Interviewer: What is the starting design, and how does it sit on its target?

The target is a bacterial acylphosphatase: MSEIRKRIVFYGRVQGVGFRYTAKYLAQSLQLTGWVKNEWDGTVTMEIQGREPMINKLLVGLNQGHFITIEGMDTEEIPLEKESSFTVR

The starting binder is a nanobody: QLQLVESGGGLVQAGGSLRLSCTASGFTYLMGWFRQGPGKEREFVASIFSEGGITNYADSVKGRFTISRDNAKNTLYLQMNSLKSEDTAVYYCAASDKPRRGYANNEETYDYWGKGTRVTVSS

In silico complex, binder last:
């Protein structure tokens, strides 16, 4: 199966709730690469790359976080990048 | 041009259940239900994204309503349990076929709207 890369902006209760570290943990366990960053406007931006079913599993896991509430999600498919890890920025 | 057709509305006694359906003519990124009761402004009920199992509910329906979708059939569902008289409304299916900046509970996030299906909850 081919890899894809997505840029996702998350809206809601997504900052100060362990979102970025939850994303890093899930990405590592699912062999996904990319990065996640808090934005000044209270949103979270993530770039995530790997097999699409694994990206979906990461999204499911994020949505199950006790304190995380995803109230909006703006997703764009973007070109692949050479990466070996998932980082918090 | 995406088209949305709701079905499943009707008359039901308080405490009862009803299941609404909405069929889209093509791919949807985000789908939701809004409702407008007599003399009220239209309000958000529930939303579901095409992936991630990500749903949102208005506080007034949490625990009683369940939104779901069948991506293979381009069909959205709303299971309504423990219905109350205040749930009486015209229910509108709404969708966006592309990613949009914003919140799923805002009407402006949705580009396409059905004609609505009427739900009446009697005592």
């Amino acid at each position: 199966m081919s890899e894809i890369r997505k840029r996702i902006v998350f809206y809601g209760r997504v900052q100060g709730v362990g979102f970025r570290y939850t994303a890093k943990y899930l990405a590592q366990s699912l062999q996904l690469t990319g990065w996640v960053k808090n934005e000044w406007d209270g949103t979270v931006t993530m770039e995530i790359q790997g097999r699409e079913p694994m990206i979906n599993k990461l999204l499911v896991g994020l949505n199950q976080g006790h304190f995380i509430t995803i109230e909006g999600m703006d997703t764009e498919e973007i070109p692949l990048e050479k990466e070996s890890s998932f980082t918090v920025r | 041009q995406l088209q949305l057709v709701e079905s499943g509305g009707g008359l039901v006694q308080a405490g009862g259940s009803l299941r609404l359906s909405c069929t889209a003519s093509g791919f949807t990124y985000l789908m939701g239900w809004f409702r407008q009761g007599p003399g009220k402004e239209r309000e958000f009920v529930a939303s579901i994204f095409s992936e991630g199992g990500i749903t949102n509910y208005a506080d007034s329906v949490k625990g009683r309503f369940t939104i779901s979708r069948d991506n293979a059939k381009n069909t959205l569902y709303l299971q309504m349990n423990s219905l109350k008289s205040e749930d009486t409304a015209v229910y509108y299916c709404a969708a966006s076929d592309k990613p949009r900046r914003g919140y799923a509970n805002n009407e402006e996030t949705y580009d396409y709207w059905g004609k609505g299906t009427r739900v009446t909850v009697s005592s």

Designer: It lies along the target strand running from Ile70 to Thr75. Binder Tyr29, Asn56 and Ala104 hydrogen-bond to that strand's backbone, while Phe49, Ile54 and Pro99 rest against it. To one side, the binder loop from Glu51 to Ile54 reaches target Lys6 and a helix bearing target Asn56, Leu59 and Asn63. To the other, binder Arg101 and Tyr103 meet target Tyr11.

Numbering is sequential along each chain and follows no antibody scheme. However plausible they seem, all the structures and binding effects here are computed, not measured.

Interviewer: Each trial alters the incumbent, the best binder so far. What does Glu51Ile + Tyr103Pro do?

Designer: Glu51 forms a salt bridge with target Lys6, touches Leu59 and sits near the like-charged Glu52. Tyr103 lies against target Tyr11 and Glu71. The pair is predicted to be very harmful, and no reliable binding pose emerges. Losing the salt bridge or constraining the loop with proline could each be responsible.

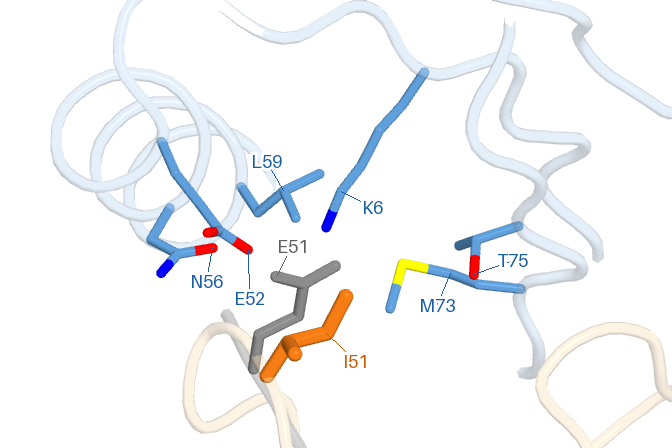
Glu51Ile is shown with the old side chain in gray, the new in orange, and target residues, including Lys6, Glu52 and Leu59, in blue. These views use one predicted model apiece and draw its polar contacts as dashes; the discussion ignores those that don't recur across predictions.

Interviewer: What about Ala104Tyr?

Designer: Ala104 shares a backbone-to-backbone hydrogen bond with target Glu71. The substitution is expected to reduce affinity sharply. The binder cannot be placed with confidence, perhaps because a large ring does not fit where the backbones approach so closely.

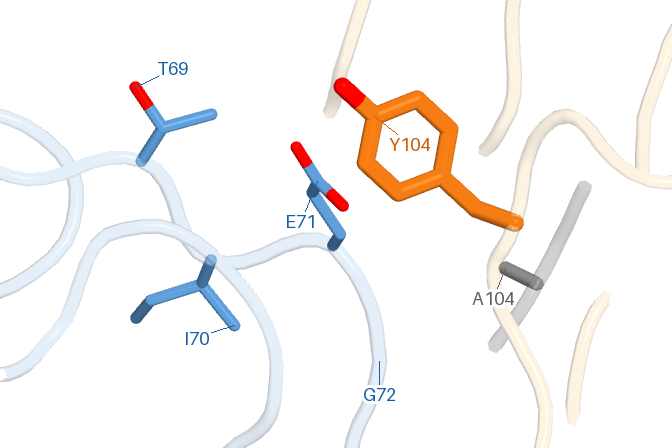
Ala104Tyr is shown beside target Thr69, Ile70, Glu71 and Gly72.

Interviewer: How does Phe49Trp fare?

Designer: Phe49 covers target Gly72 and Met73. Tryptophan underperforms in silico. It covers the same residues, and binder Arg101 gains a backbone hydrogen bond to target Asp74, but binder Tyr29, Gly52 and Gly53 lose their bonds to target Met73, Asn56 and Asn63, respectively. The larger ring may nudge the neighbouring loops out of position.

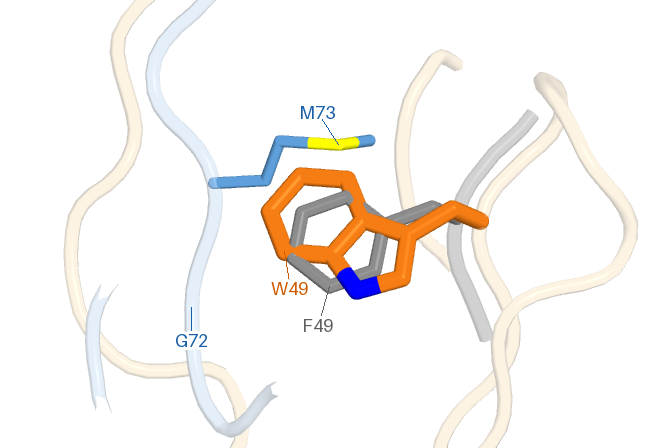
Phe49Trp is shown with target Gly72 and Met73.

Interviewer: And Glu51Asp + Ile54His?

Designer: Glu51 pairs with target Lys6, and Ile54 nestles among target Asn63, Ile70 and Met73. Together the substitutions are expected to hurt badly, leaving no dependable pose. Aspartate keeps the charge with less reach, and histidine brings polarity to a largely hydrophobic patch. Either might be the cause.

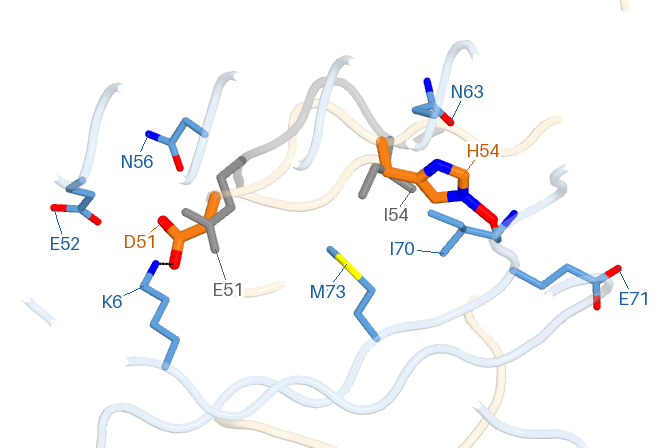
Glu51Asp + Ile54His is shown with target residues including Lys6, Asn63, Ile70 and Met73.

Interviewer: What happens with Asn56Asp on the binder?

Designer: Asn56 hydrogen-bonds to the backbone of target Ile70. Aspartate is predicted to diminish binding greatly, and the pose becomes uncertain. Its side chain cannot donate a hydrogen bond as the amide does, and its negative charge may be repelled by target Glu71.

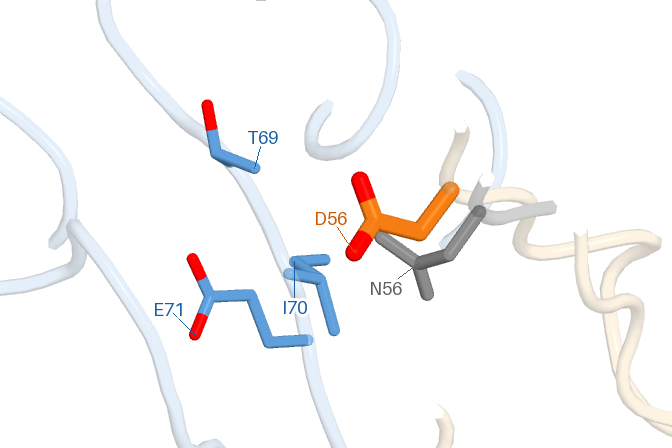
Asn56Asp is shown near target Thr69, Ile70 and Glu71.

Interviewer: And Asn56Leu at the same position?

Designer: This also removes the amide that bonds to target Ile70. It is predicted to be harmless, about level with the incumbent, which stays. Leucine leans on target Glu71. Elsewhere, binder Glu51 reaches target Thr75 and binder Ile54 reaches target Leu59, while binder Tyr29 loses its hydrogen bonds. The amide's bond therefore looks replaceable, suggesting that charge is aspartate's main problem.

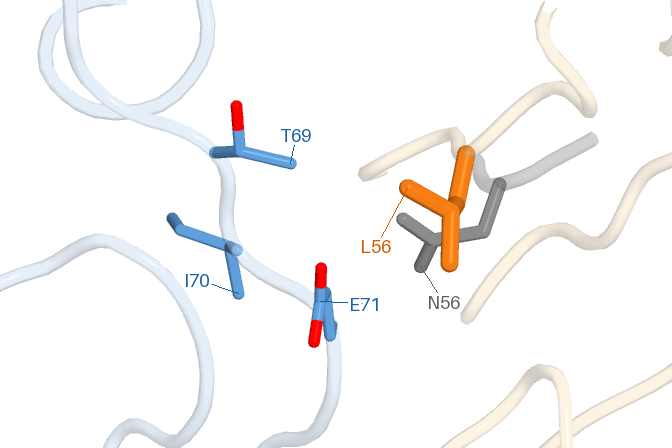
Asn56Leu is shown near target Thr69, Ile70 and Glu71.

Interviewer: What does Ala104Pro do?

Designer: Ala104 pairs its backbone with that of target Glu71. Proline is predicted to be very harmful, with no trustworthy pose. It lacks a backbone amide hydrogen and restricts the chain's shape, so it probably disrupts that pairing.

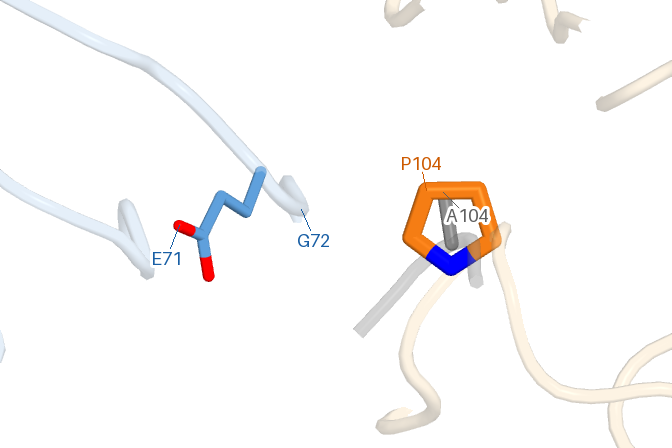
Ala104Pro is shown beside target Glu71 and Gly72.

Interviewer: How about Arg100Phe?

Designer: Arg100 only grazes target Met73 and Asp74. Phenylalanine underperforms severely in silico, and no convincing complex forms. Such light contacts explain little, though a flexible, positive side chain may suit the neighbourhood of acidic target Asp74 better than a hydrophobic ring.

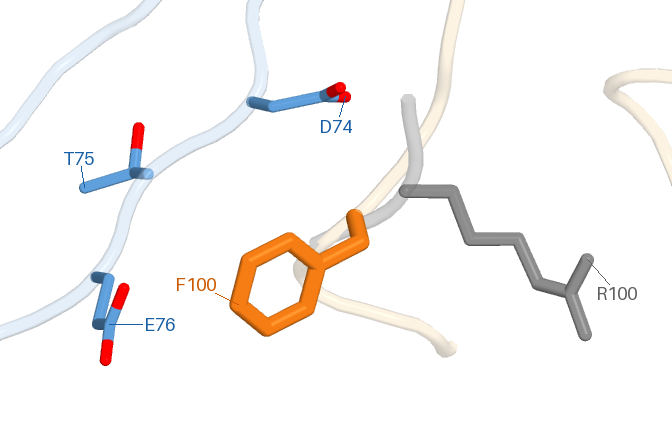
Arg100Phe is shown with target Asp74, Thr75 and Glu76.

Interviewer: And Arg100Lys?

Designer: This replaces the same arginine at the edge of target Met73 and Asp74. It is predicted to boost binding greatly, and the variant becomes the incumbent. Lysine brushes those residues just as lightly, so the contacts do not explain the gain. Possibly the loop benefits from keeping its positive charge on a slimmer group.

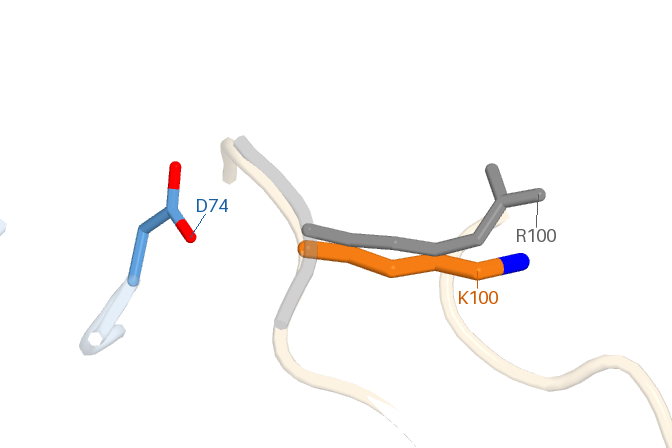
Arg100Lys is shown with target Asp74.

Interviewer: With Lys100 in the binder, what does Phe49Tyr do?

Designer: Phe49 still rests on target Gly72 and Met73. Tyrosine is expected to enhance affinity and is carried forward. It preserves that packing and adds a hydrogen bond to the backbone of target Met73. The hydroxyl likely satisfies an exposed polar group on the strand without tryptophan's bulk.

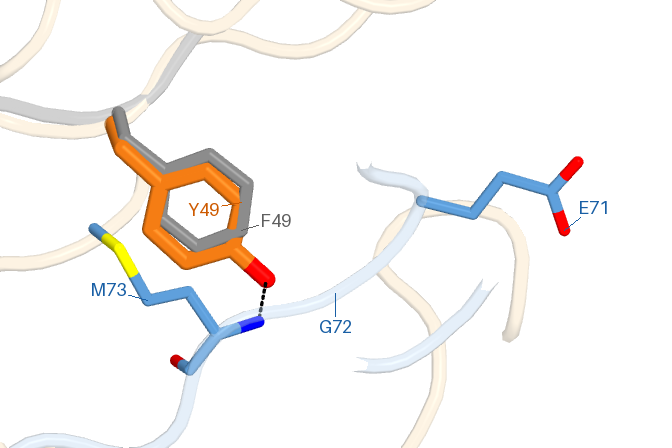
Phe49Tyr is shown with target Glu71, Gly72 and Met73.

Interviewer: How does Pro99Glu compare with that incumbent?

Designer: Pro99 sits against target Asp74 and Thr75. Glutamate is expected to hurt. It hydrogen-bonds to target Thr75 through both backbone and side chain, and binder Lys100 gains a salt bridge with target Glu76. However, binder Glu51 leaves target Leu59, and binder Gly102 loses a backbone hydrogen bond to target Tyr11. Proline's hold on the loop's shape may be worth more than the added bonds.

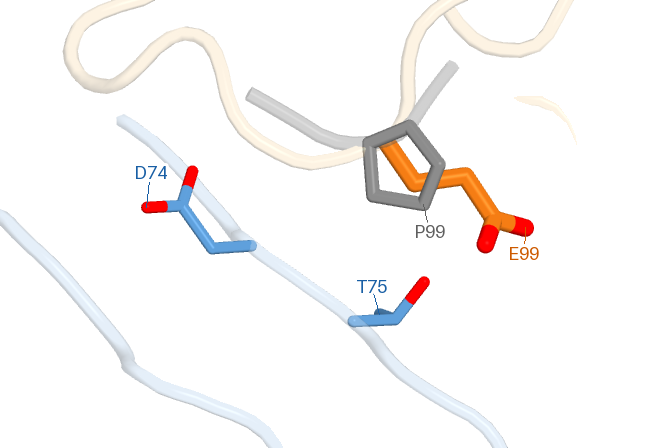
Pro99Glu is shown beside target Asp74 and Thr75.

Interviewer: What about Ile54Leu?

Designer: Ile54 fits between target Asn63 on the helix and Ile70 and Met73 on the strand. Leucine is predicted to diminish binding sharply. It touches the same residues, so the contacts offer no explanation. Isoleucine branches closer to the backbone, which may matter for the fit or the loop's conformation.

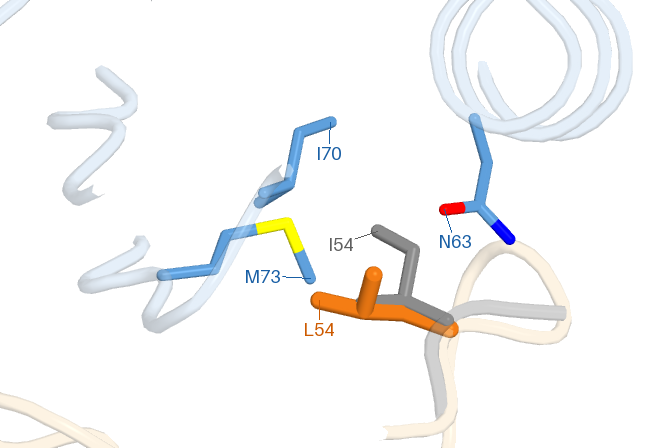
Ile54Leu is shown among target Asn63, Ile70 and Met73.

Interviewer: What happens with Glu51His?

Designer: Glu51 has its salt bridge to target Lys6 and its contact with Leu59, with target Glu52 nearby. Histidine is expected to reduce affinity. It merely skims target Asn56 and Met73. The lost interactions seem to outweigh any relief from removing a like charge.

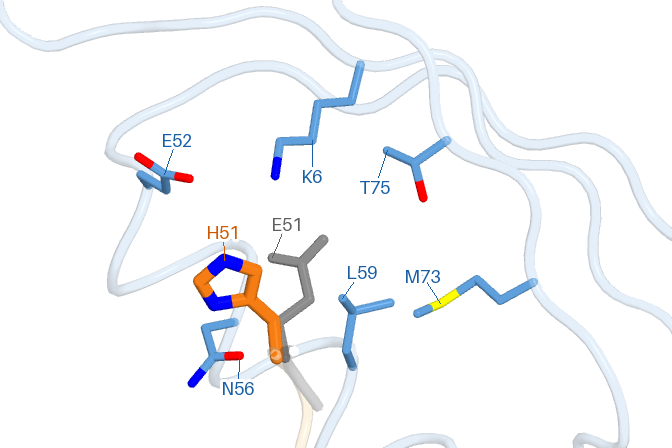
Glu51His is shown with target residues including Lys6, Asn56, Leu59 and Met73.

Interviewer: And Asp97Glu?

Designer: Asp97 has no lasting contact with the target. Glutamate outperforms it in silico and joins the incumbent. It makes no lasting contact either, so the reason is unclear. The longer side chain might help support the binder's own loop.

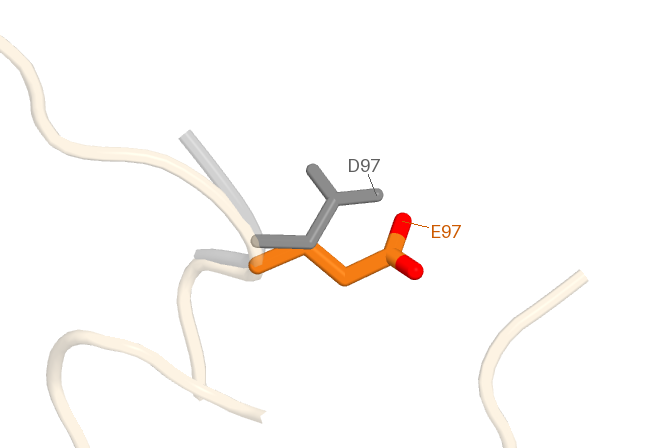
Asp97Glu is shown with no target residue close enough to draw.

Interviewer: How does Asn105Ser + Thr109Leu fare?

Designer: Neither original residue consistently touches the target. The pair is predicted to be helpful, and both are kept. The new residues also lack steady contacts, so an indirect effect on loop shape is plausible. This trial cannot assign the benefit to either substitution.

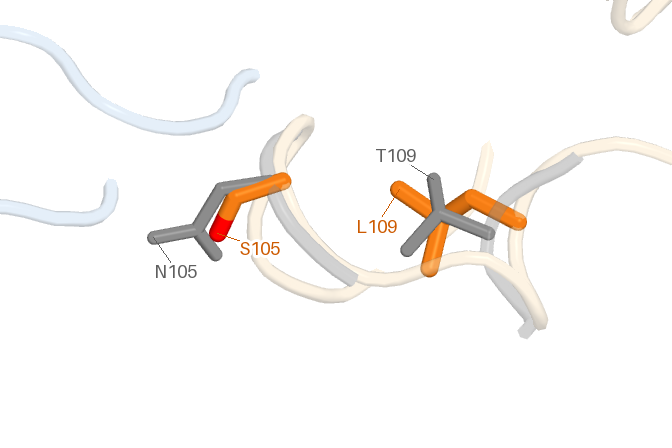
Asn105Ser + Thr109Leu is shown with no target residue close enough to draw.

Interviewer: What does Tyr29Arg do?

Designer: In this incumbent, Tyr29 lies against target Thr75. Arginine is predicted to be harmful. It hardly reaches that threonine, and a flexible, charged chain probably offers a poorer packing surface than the flat ring.

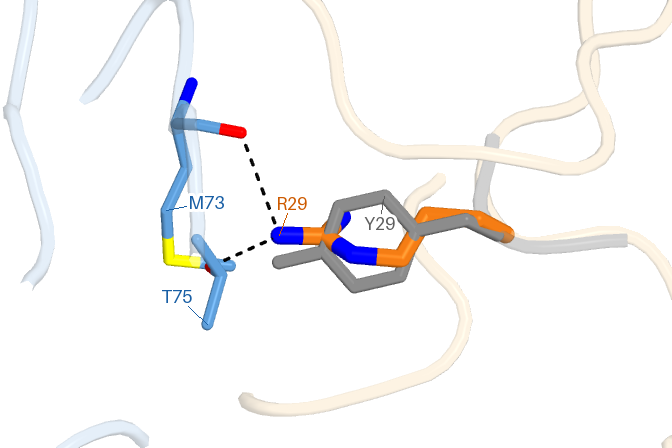
Tyr29Arg is shown near target Met73 and Thr75.

Interviewer: What about Tyr49Pro + Glu51Tyr?

Designer: Tyr49 covers target Gly72 and Met73 and bonds to the latter's backbone, while Glu51 engages target Lys6 and Leu59. The combination is expected to hurt severely, and the binder finds no reliable placement. It removes both the ring over the strand and the charge for the salt bridge, and proline may distort the binder's fold. These effects cannot be separated here.

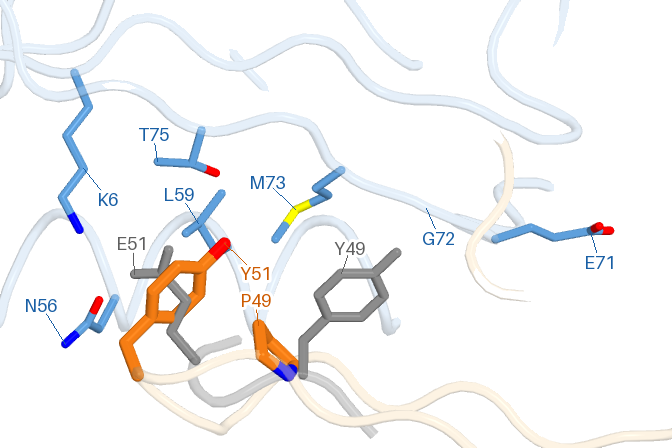
Tyr49Pro + Glu51Tyr is shown with target residues including Lys6, Leu59, Gly72 and Met73.

Interviewer: And Pro99Gln + Tyr103Met?

Designer: Pro99 contacts target Asp74 and Thr75, and Tyr103 contacts target Tyr11 and Glu71. The pair underperforms by a wide margin in silico. Gln99 keeps only target Asp74, Met103 keeps only target Glu71, and binder Arg101 stops packing against target Asp74. Reduced packing and a looser loop are possible reasons, though neither substitution is isolated.

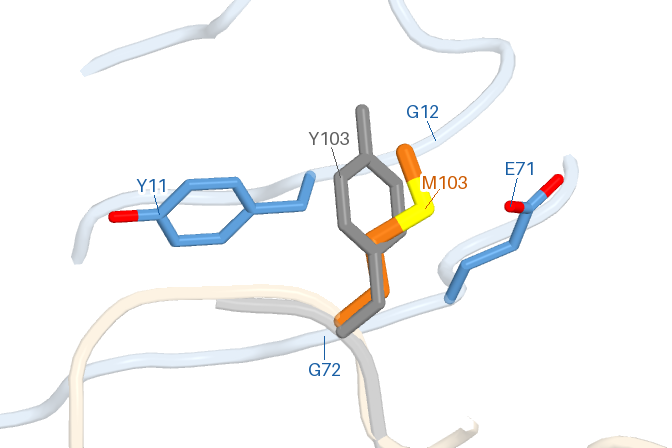
Tyr103Met is shown with target Tyr11, Gly12, Glu71 and Gly72.

Interviewer: How does Tyr103Thr fare?

Designer: It replaces the same ring spanning target Tyr11 and Glu71. The substitution is predicted to be harmless but brings no clear gain, so the incumbent stays. Threonine keeps only the contact with target Glu71. Binder Gly102 loses its bond to target Tyr11, binder Arg101 loses its packing against target Asp74, and binder Tyr29 trades packing for a hydrogen bond at target Thr75. The ring at 103 thus seems dispensable. That casts suspicion on Pro99Gln in the previous trial, although methionine need not behave like threonine.

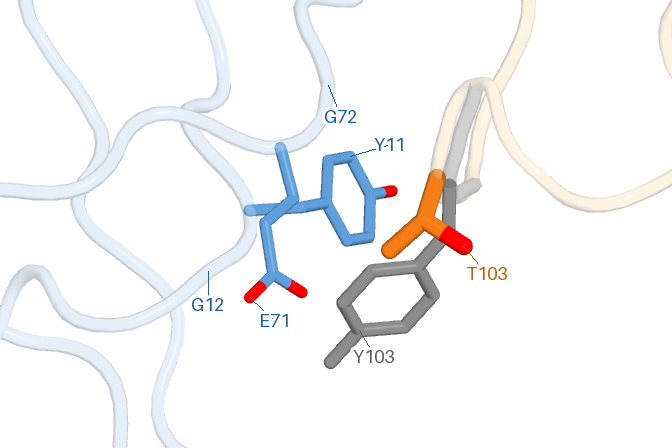
Tyr103Thr is shown with target Tyr11, Gly12, Glu71 and Gly72.

Interviewer: Which design ranks best overall?

Designer: The one carrying Phe49Tyr + Asp97Glu + Arg100Lys + Asn105Ser + Thr109Leu. It far outperforms the starting design in silico, and its interface is predicted with confidence.

Its sequence is: QLQLVESGGGLVQAGGSLRLSCTASGFTYLMGWFRQGPGKEREFVASIYSEGGITNYADSVKGRFTISRDNAKNTLYLQMNSLKSEDTAVYYCAASEKPKRGYASNEELYDYWGKGTRVTVSS

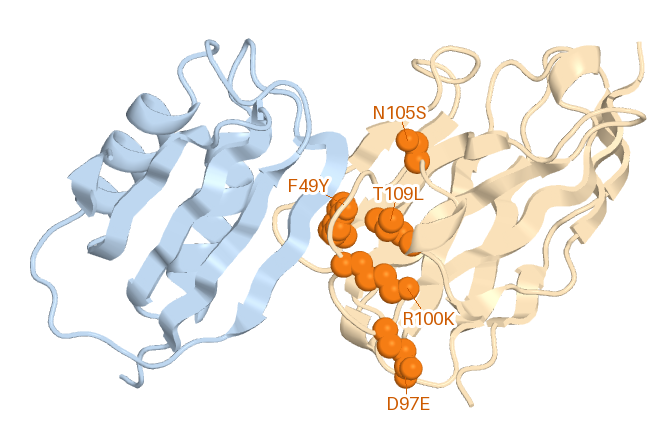
The whole final complex is shown with the target in pale blue, the binder in pale orange, and the side chains that differ from the start as orange spheres.

Interviewer: So what does this target want from a binder?

Designer: The predictions favor a binder that follows the target strand from Ile70 to Thr75 and hydrogen-bonds to its backbone. On the binder, that means tyrosine at 49 for both packing and bonding, a small residue with a free backbone amide at 104, and a neutral side chain at 56, where asparagine or leucine serves. They also favor binder Glu51 opposite target Lys6, binder Ile54 between helix and strand, and binder Tyr29 and Pro99 against target Thr75.

At the interface's edge and beyond, they prefer lysine at binder position 100, glutamate at 97, and Ser105 together with Leu109, for reasons the contacts leave open. Binder position 103 accepts threonine as well as tyrosine.

The predictions argue against tyrosine or proline at binder position 104, negative charge at 56, tryptophan at 49, phenylalanine at 100, and giving up Glu51 or Pro99. They also caution against assuming that similar side chains are interchangeable, since even leucine for isoleucine at 54 carries a large predicted cost.